The target is a head-tail connector protein from an unclassified Microvirga.

Target sequence: MAEPFVTLEEAKAYLRIDHTDDDVRLGILLRAAQRWALDECRLTEAPTSLVVLDQFKTAALLKLEDLFDGSATGERTLRARELIDSHRVLRV

Starting nanobody, numbered sequentially rather than by an antibody scheme: QVQLQESGGGLVQAGGSLRLSCAASGHTRSLLSMGWFRQAPGKEREFVGAITIITGYTSYADSVKDRFTISRDNAKNTVYLEMNNLKPEDTAVYYCAANGGLPGDGFRPEKYDYWGQGTQVTVSS

In silico complex, binder last:
């Protein structure tokens, strides 16, 4: 199981949520967003480079916002994919 | 679009400190990165540091590492540059810059879509 690389606190700060009413739902969506980012690049674990990790954190947060708004493939998801696309593991 | 306004520049003695602000207005939700560049007379504009707005991750030029700190206040759409232990060679016009992407392998001015008007920082001996 891959370790999380974005905390719920970071996610709430990004979404500007200062209450706990949505914590369970946010936790589920945040896990999905992090898995999505890794899967798009065919990675099993978050990158160890801090610069690359920042790109993956940004991508996961953008994806999370789409999921939270009820849009599985909105505009933020497209931006998120573009941020991490160059790190994708190519198949032979 | 997006407008950037720097403030906080001025005259300071060597060894002193100064804090610059950059307020963003307009369509600021499109921004992913904000940063600082500086230009001394007769020189090209050089990178000082940048912050990823969403995550708070910061990057700095080697010449200012450990002396300068970038922070953000997302509620105010404002980024700060705290400059400590200032040296005469830090004298320059400081520009705030922003874009809707993240710099990959470089912090070149061409990667930034929006620019402020600049604020003068002068460090005397």
């Amino acid at each position: 199981m891959a370790e999380p690389f974005v905390t719920l606190e970071e996610a709430k700060a990004y979404l500007r949520i200062d209450h706990t009413d949505d914590d369970v739902r946010l936790g589920i969506l945040l896990r999905a967003a992090q898995r999505w980012a890794l899967d798009e690049c065919r990675l099993t674990e978050a990158p160890t480079s801090l610069v690359v990790l920042d790109q993956f954190k940004t991508a996961a947060l953008l994806k999370l916002e789409d999921l939270f708004d009820g849009s599985a493939t909105g505009e933020r998801t497209l931006r998120a994919r573009e941020l991490i696309d160059s790190h994708r593991v190519l198949r032979v | 679009q997006v407008q950037l306004q720097e403030s906080g520049g001025g005259l300071v003695q060597a060894g002193g400190s100064l804090r610059l602000s950059c307020a963003a207005s307009g369509h600021t939700r499109s921004l992913l990165s904000m940063g600082w560049f500086r230009q001394a007379p007769g020189k090209e504009r050089e990178f000082v540091g940048a912050i990823t707005i969403i995550t708070g991750y910061t990057s700095y030029a080697d010449s200012v590492k450990d002396r300068f700190t970038i922070s953000r206040d997302n509620a105010k759409n404002t980024v700060y540059l705290e400059m400590n232990n200032l040296k005469p060679e830090d004298t320059a016009v400081y520009y705030c810059a922003a874009n809707g992407g993240l710099p990959g392998d470089g912090f070149r001015p061409e990667k930034y879509d929006y620019w402020g008007q600049g604020t003068q920082v002068t460090v005397s001996s």

Every structure and binding change here is a computer prediction, not a laboratory measurement.

Problem. How does the starting nanobody, the first incumbent, fare with Arg29Ile in CDR1 and Thr55Ser in CDR2?

Solution. Computed binding falls sharply, and the model cannot place the binder reliably. Arg29 had a salt bridge to target Glu65, while Thr55 hydrogen-bonded to and packed against target Asp54. Isoleucine lacks the charge and serine the methyl group, so either could be responsible.

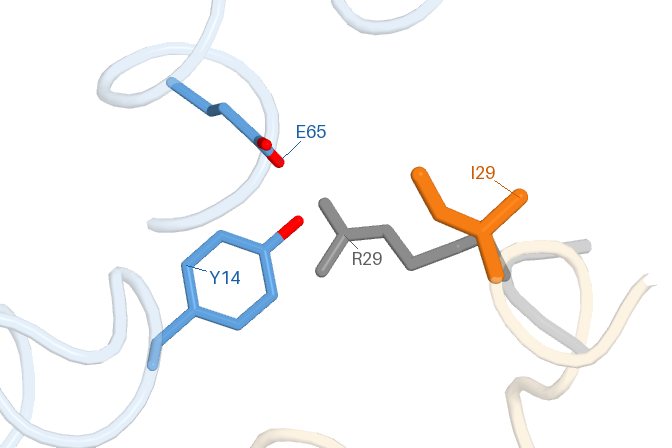
Arg29Ile overlaid on the earlier pose near target Tyr14 and Glu65, with the old side chain gray, the new orange and target residues blue. These views use one predicted model apiece and draw its polar contacts as dashes; the text counts only contacts that most of the models share.

Problem. What follows from Ile54Asn in CDR2 with Leu102Ile in CDR3?

Solution. A large predicted loss follows, with no dependable pose. Ile54 rested on target Tyr14, Leu61 and Leu62, and Leu102 on target Gln55, Thr58 and Leu83. Polar asparagine may suit the first patch poorly, or isoleucine's earlier branching may misfit the second.

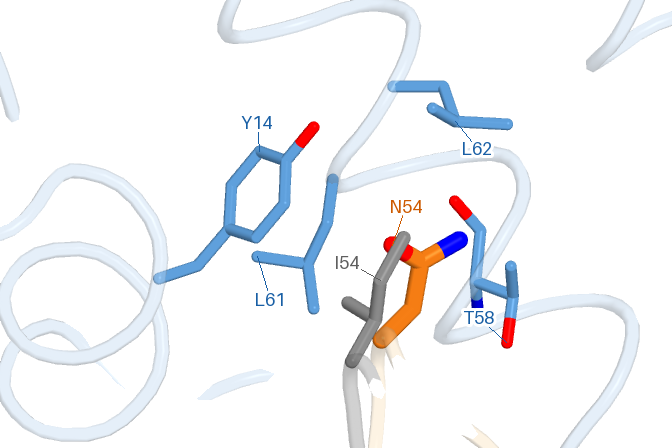
Ile54Asn overlaid on the earlier pose, with target Tyr14, Thr58, Leu61 and Leu62.

Problem. What about Tyr57Asp in CDR2 with Pro103Val in CDR3?

Solution. By the model, this design is far less likely to bind, and its placement is uncertain. Tyr57 covered target Leu50, Val51 and Asp54, whereas Pro103 only grazed target Gln55. Aspartate would bring negative charge to a greasy, acidic patch, though removing proline could also disturb CDR3.

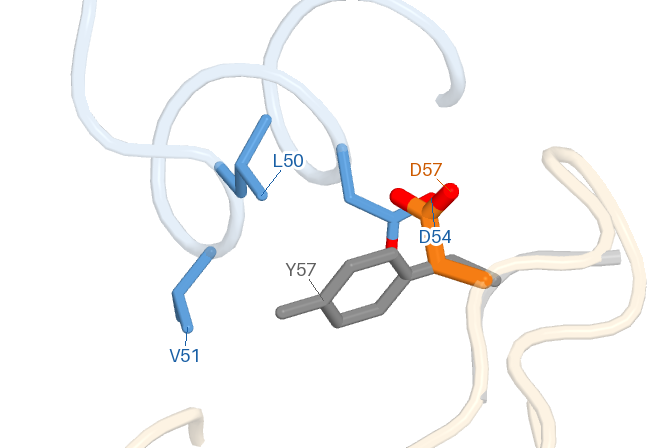
Tyr57Asp overlaid on the earlier pose, with target Leu50, Val51 and Asp54.

Problem. How do Tyr57Phe and the CDR3 substitution Gly100Arg fare together?

Solution. They bring a predicted gain and make the new incumbent. Phe57 keeps tyrosine's packing partners, so the hydroxyl seems dispensable, and Arg100 keeps glycine's backbone hydrogen bond to target Arg79. Binder Arg29 loses both its salt bridge and its unfavorable closeness to target Arg16. Neither substitution can be credited alone.

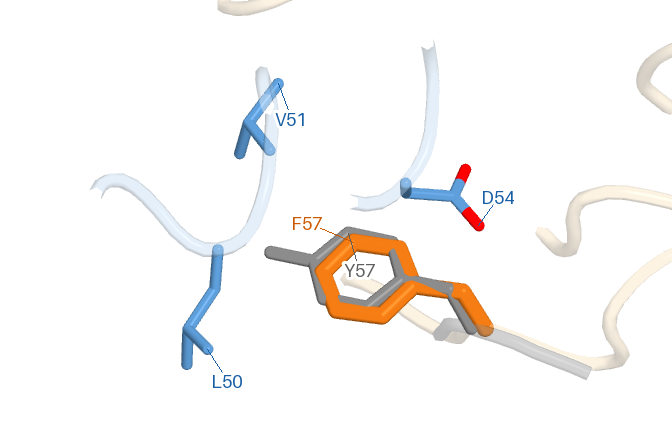
Tyr57Phe with target Leu50, Val51 and Asp54.

Problem. What does Phe57Ala do to this incumbent?

Solution. Computed binding drops steeply. Alanine merely brushes target Asp54 and no longer reaches target Leu50 or Val51, suggesting that the ring's broad nonpolar surface matters.

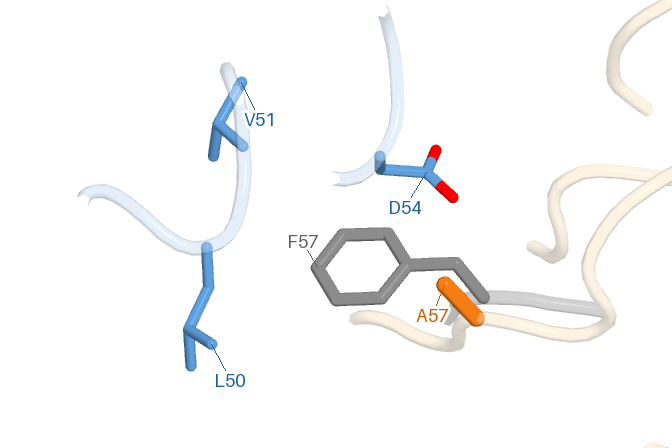
Phe57Ala with target Leu50, Val51 and Asp54.

Problem. What happens with Arg100Met and Asp105Tyr, both in CDR3?

Solution. Computed binding goes down. Met100 retains the backbone bond, and Tyr105 packs against target Gln55, where Asp105 had only skimmed target Val51. Binder Pro103 gains contact with target Leu83, but binder Leu102 loses its packing and binder Arg29 nears target Arg16 again. The new contacts may not repay those costs.

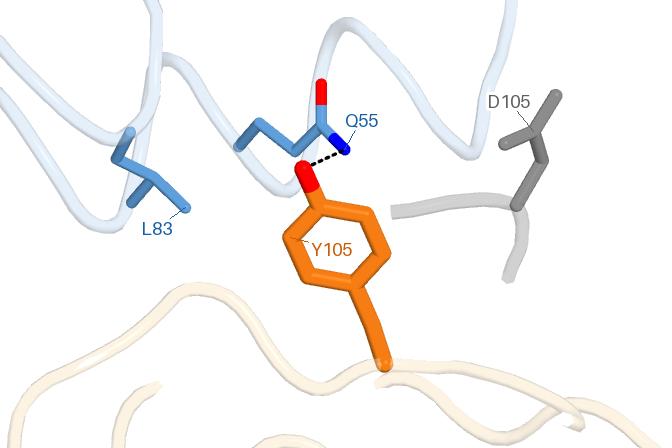
Asp105Tyr with target Gln55 and Leu83, the old binder overlaid on the new pose.

Problem. How does Thr55Ser fare alongside Arg100Tyr?

Solution. The predicted loss is large, and no reliable pose emerges. Thr55 hydrogen-bonded to target Asp54 and packed against it and target Lys57, while Arg100 held target Arg79 through its backbone. Both designs containing Ser55 fare badly, which casts suspicion on the missing methyl without isolating it.

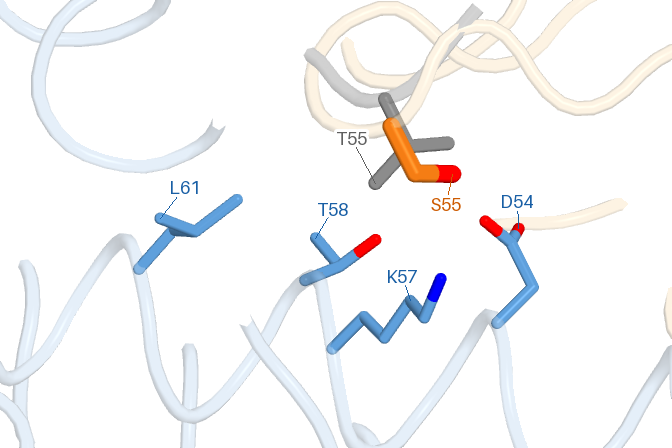
Thr55Ser overlaid on the earlier pose, with target Asp54, Lys57, Thr58 and Leu61.

Problem. What comes of Ser30Thr and Leu32Ser in CDR1?

Solution. Binding becomes much less likely by the model, which settles on no pose. Ser30 made a backbone hydrogen bond to target Arg79, and Leu32 lay against target Arg79 and Leu83. Threonine could in principle keep that bond, so shrinking leucine to polar serine is the likelier, though unproven, cause.

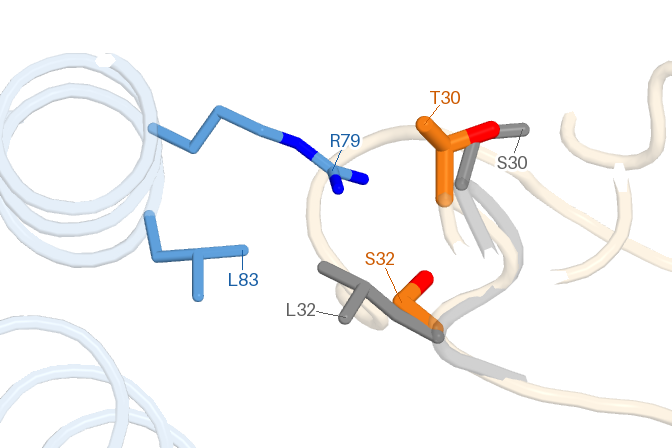
Leu32Ser and Ser30Thr overlaid on the earlier pose, with target Arg79 and Leu83.

Problem. What does Leu32His do alone?

Solution. It causes a large predicted loss and leaves the pose uncertain. Histidine has bulk but is flat and polar, so it probably cannot reproduce leucine's fit against target Arg79 and Leu83.

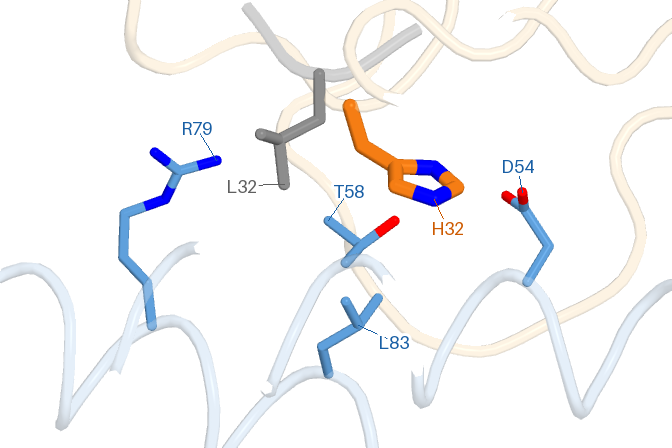
Leu32His with target Asp54, Thr58, Arg79 and Leu83.

Problem. How does Ile54Pro in CDR2 fare?

Solution. Computed binding goes up, making this the incumbent. Proline keeps target Tyr14 and trades target Leu61 and Leu62 for Thr58. Binder Leu32 now reaches target Leu62, and binder framework Asn74 makes a backbone hydrogen bond to target Arg16, although binder Arg29 also nears that like charge. The compact, rigid ring may seat the loop better.

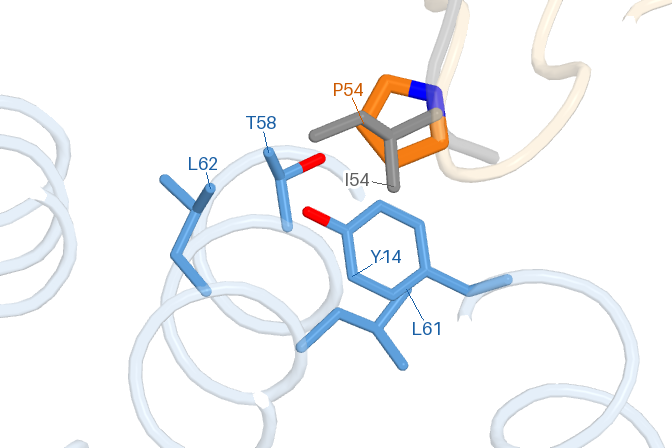
Ile54Pro with target Tyr14, Thr58, Leu61 and Leu62.

Problem. What results from Pro54Ile with Arg100Gly?

Solution. The result is a large predicted loss. Ile54 regains its former partners, but Gly100 has no stable contact, and binder Thr55 stops packing against target Asp54. Undoing the proline gain probably explains part of the fall, and glycine's flexibility may add to it.

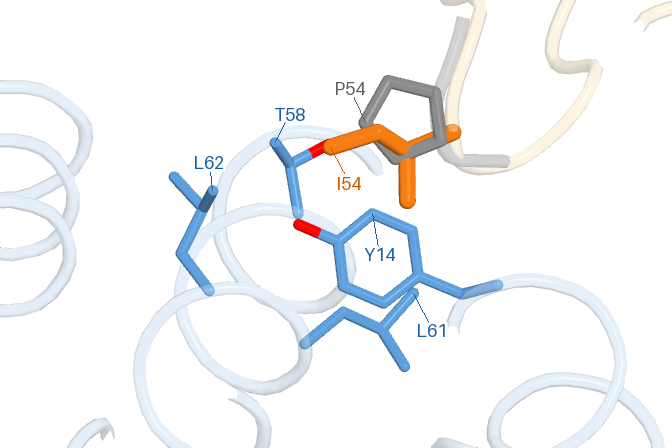
Pro54Ile with target Tyr14, Thr58, Leu61 and Leu62.

Problem. What is the effect of Phe57Lys?

Solution. This design is less likely to bind, by the model. Lysine still packs against target Leu50 and Asp54 but misses Val51, and binder Arg29 approaches the like-charged target Arg76. A long, flexible chain seems only a partial stand-in for the ring.

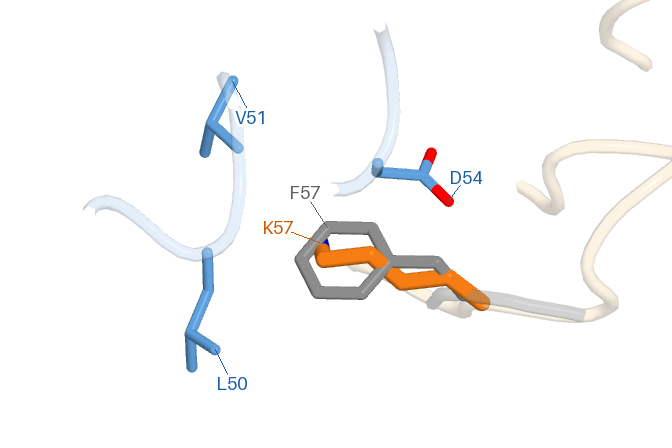
Phe57Lys with target Leu50, Val51 and Asp54.

Problem. And Phe57Asp?

Solution. Computed binding plunges, with no trustworthy pose. Aspartate is probably too short and polar to cover target Leu50 and Val51, and may repel target Asp54. Asp57 alone could therefore account for the earlier loss with Pro103Val.

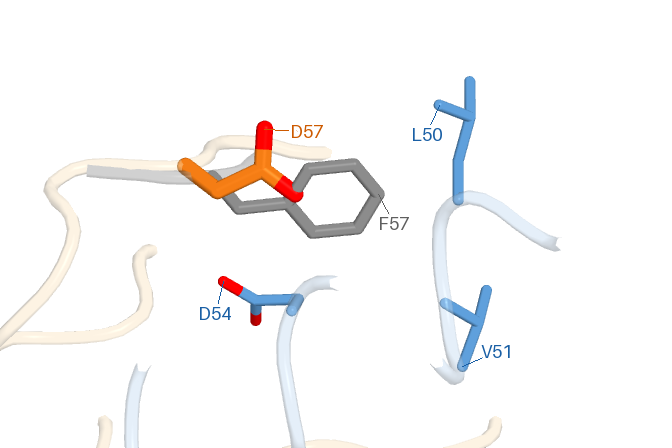
Phe57Asp with target Leu50, Val51 and Asp54.

Problem. How do Arg29Asn and Leu32Tyr fare in CDR1?

Solution. The model predicts a severe loss and cannot position the binder with confidence. In the incumbent, Arg29 again pairs with target Glu65, and Leu32 nestles among target Thr58, Leu62, Arg79 and Leu83. Asparagine cannot form the salt bridge and tyrosine may crowd that site, but their effects cannot be separated.

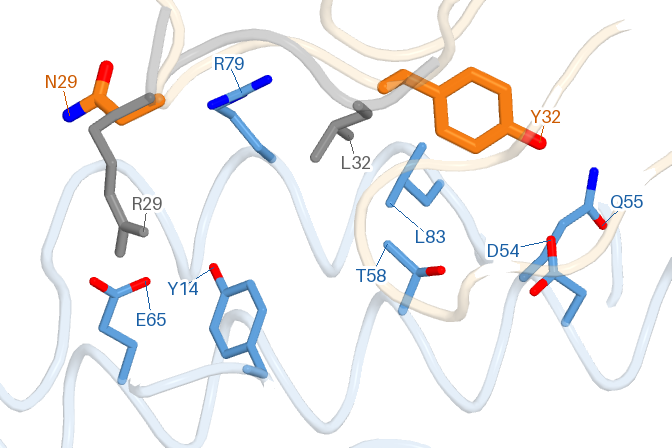
Leu32Tyr and Arg29Asn overlaid on the earlier pose, with target Tyr14, Asp54, Gln55, Thr58, Glu65, Arg79 and Leu83.

Problem. What does Arg100Lys do?

Solution. Computed binding is essentially unchanged, and the incumbent stays. Lysine keeps the backbone bond to target Arg79 without arginine's close approach to that positive charge. Arginine's particular head group appears unnecessary.

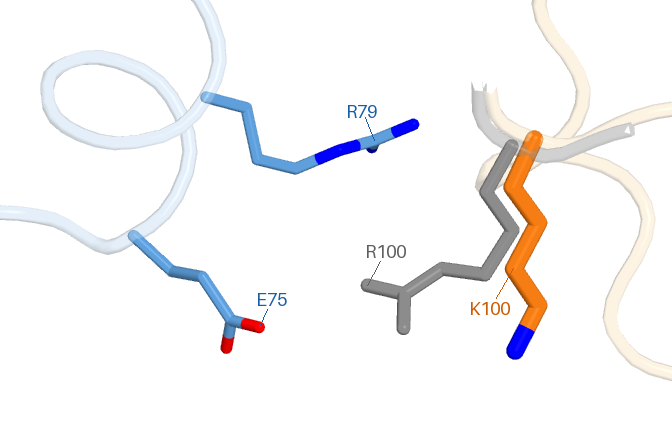
Arg100Lys with target Glu75 and Arg79.

Problem. What follows from Ile53Leu in CDR2 with Asn99Ser in CDR3?

Solution. A predicted gain makes this the incumbent. Neither position touches the target consistently, before or after, so direct contacts do not explain it. Like-charge approaches disappear between binder Arg29 and target Arg16, and between binder Arg100 and target Arg79, perhaps through small loop shifts.

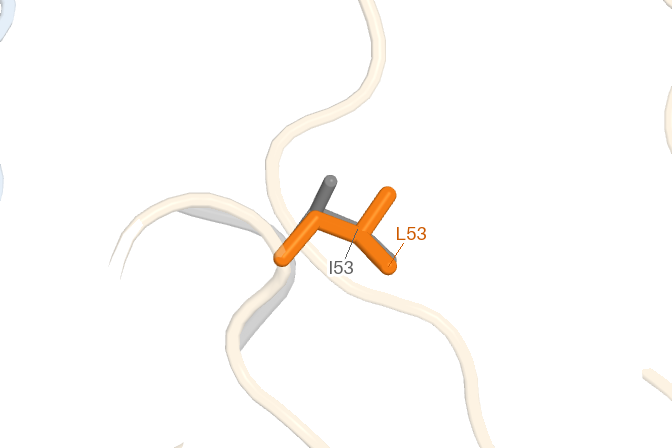
Ile53Leu, with no target residue close enough to draw.

The best design overall carries Ile53Leu, Ile54Pro, Tyr57Phe, Asn99Ser and Gly100Arg. It has a confidently modelled interface and a large predicted gain over the start.

Final sequence: QVQLQESGGGLVQAGGSLRLSCAASGHTRSLLSMGWFRQAPGKEREFVGAITLPTGFTSYADSVKDRFTISRDNAKNTVYLEMNNLKPEDTAVYYCAASRGLPGDGFRPEKYDYWGQGTQVTVSS

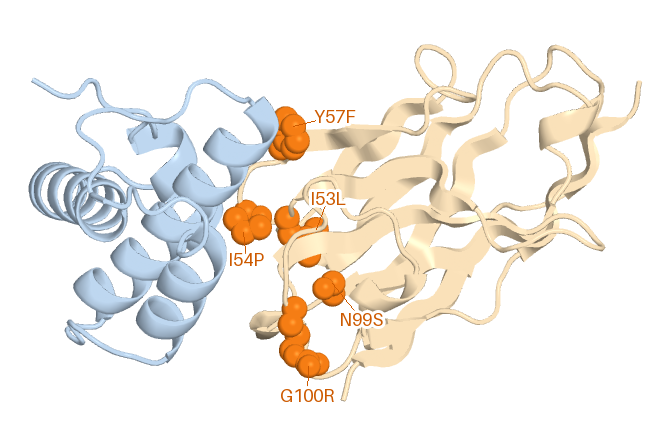
The final complex, with the target pale blue, the binder pale orange and the changed side chains as orange spheres.

Against this largely helical site, the predictions favor an aromatic ring at binder position 57 over target Leu50, Val51 and Asp54, proline at 54 against target Tyr14 and Thr58, and leucine at 32 against target Leu62, Arg79 and Leu83. Arginine and lysine serve about equally at binder position 100.

With less direct evidence, they favor keeping binder Thr52 and Thr55 hydrogen-bonded to target Asp54, and binder Leu102 against target Gln55, Thr58 and Leu83. Backbone bonds from binder Ser30 and Arg100 to target Arg79, and from binder Asn74 to target Arg16, complete the interface.

The predictions disfavor small or charged side chains at binder position 57, histidine and probably serine or tyrosine at 32, and CDR3 changes that displace Leu102. Easing like-charge crowding near the target's arginines may help, but both designs that replace binder Arg29, each with a second substitution, show large predicted losses.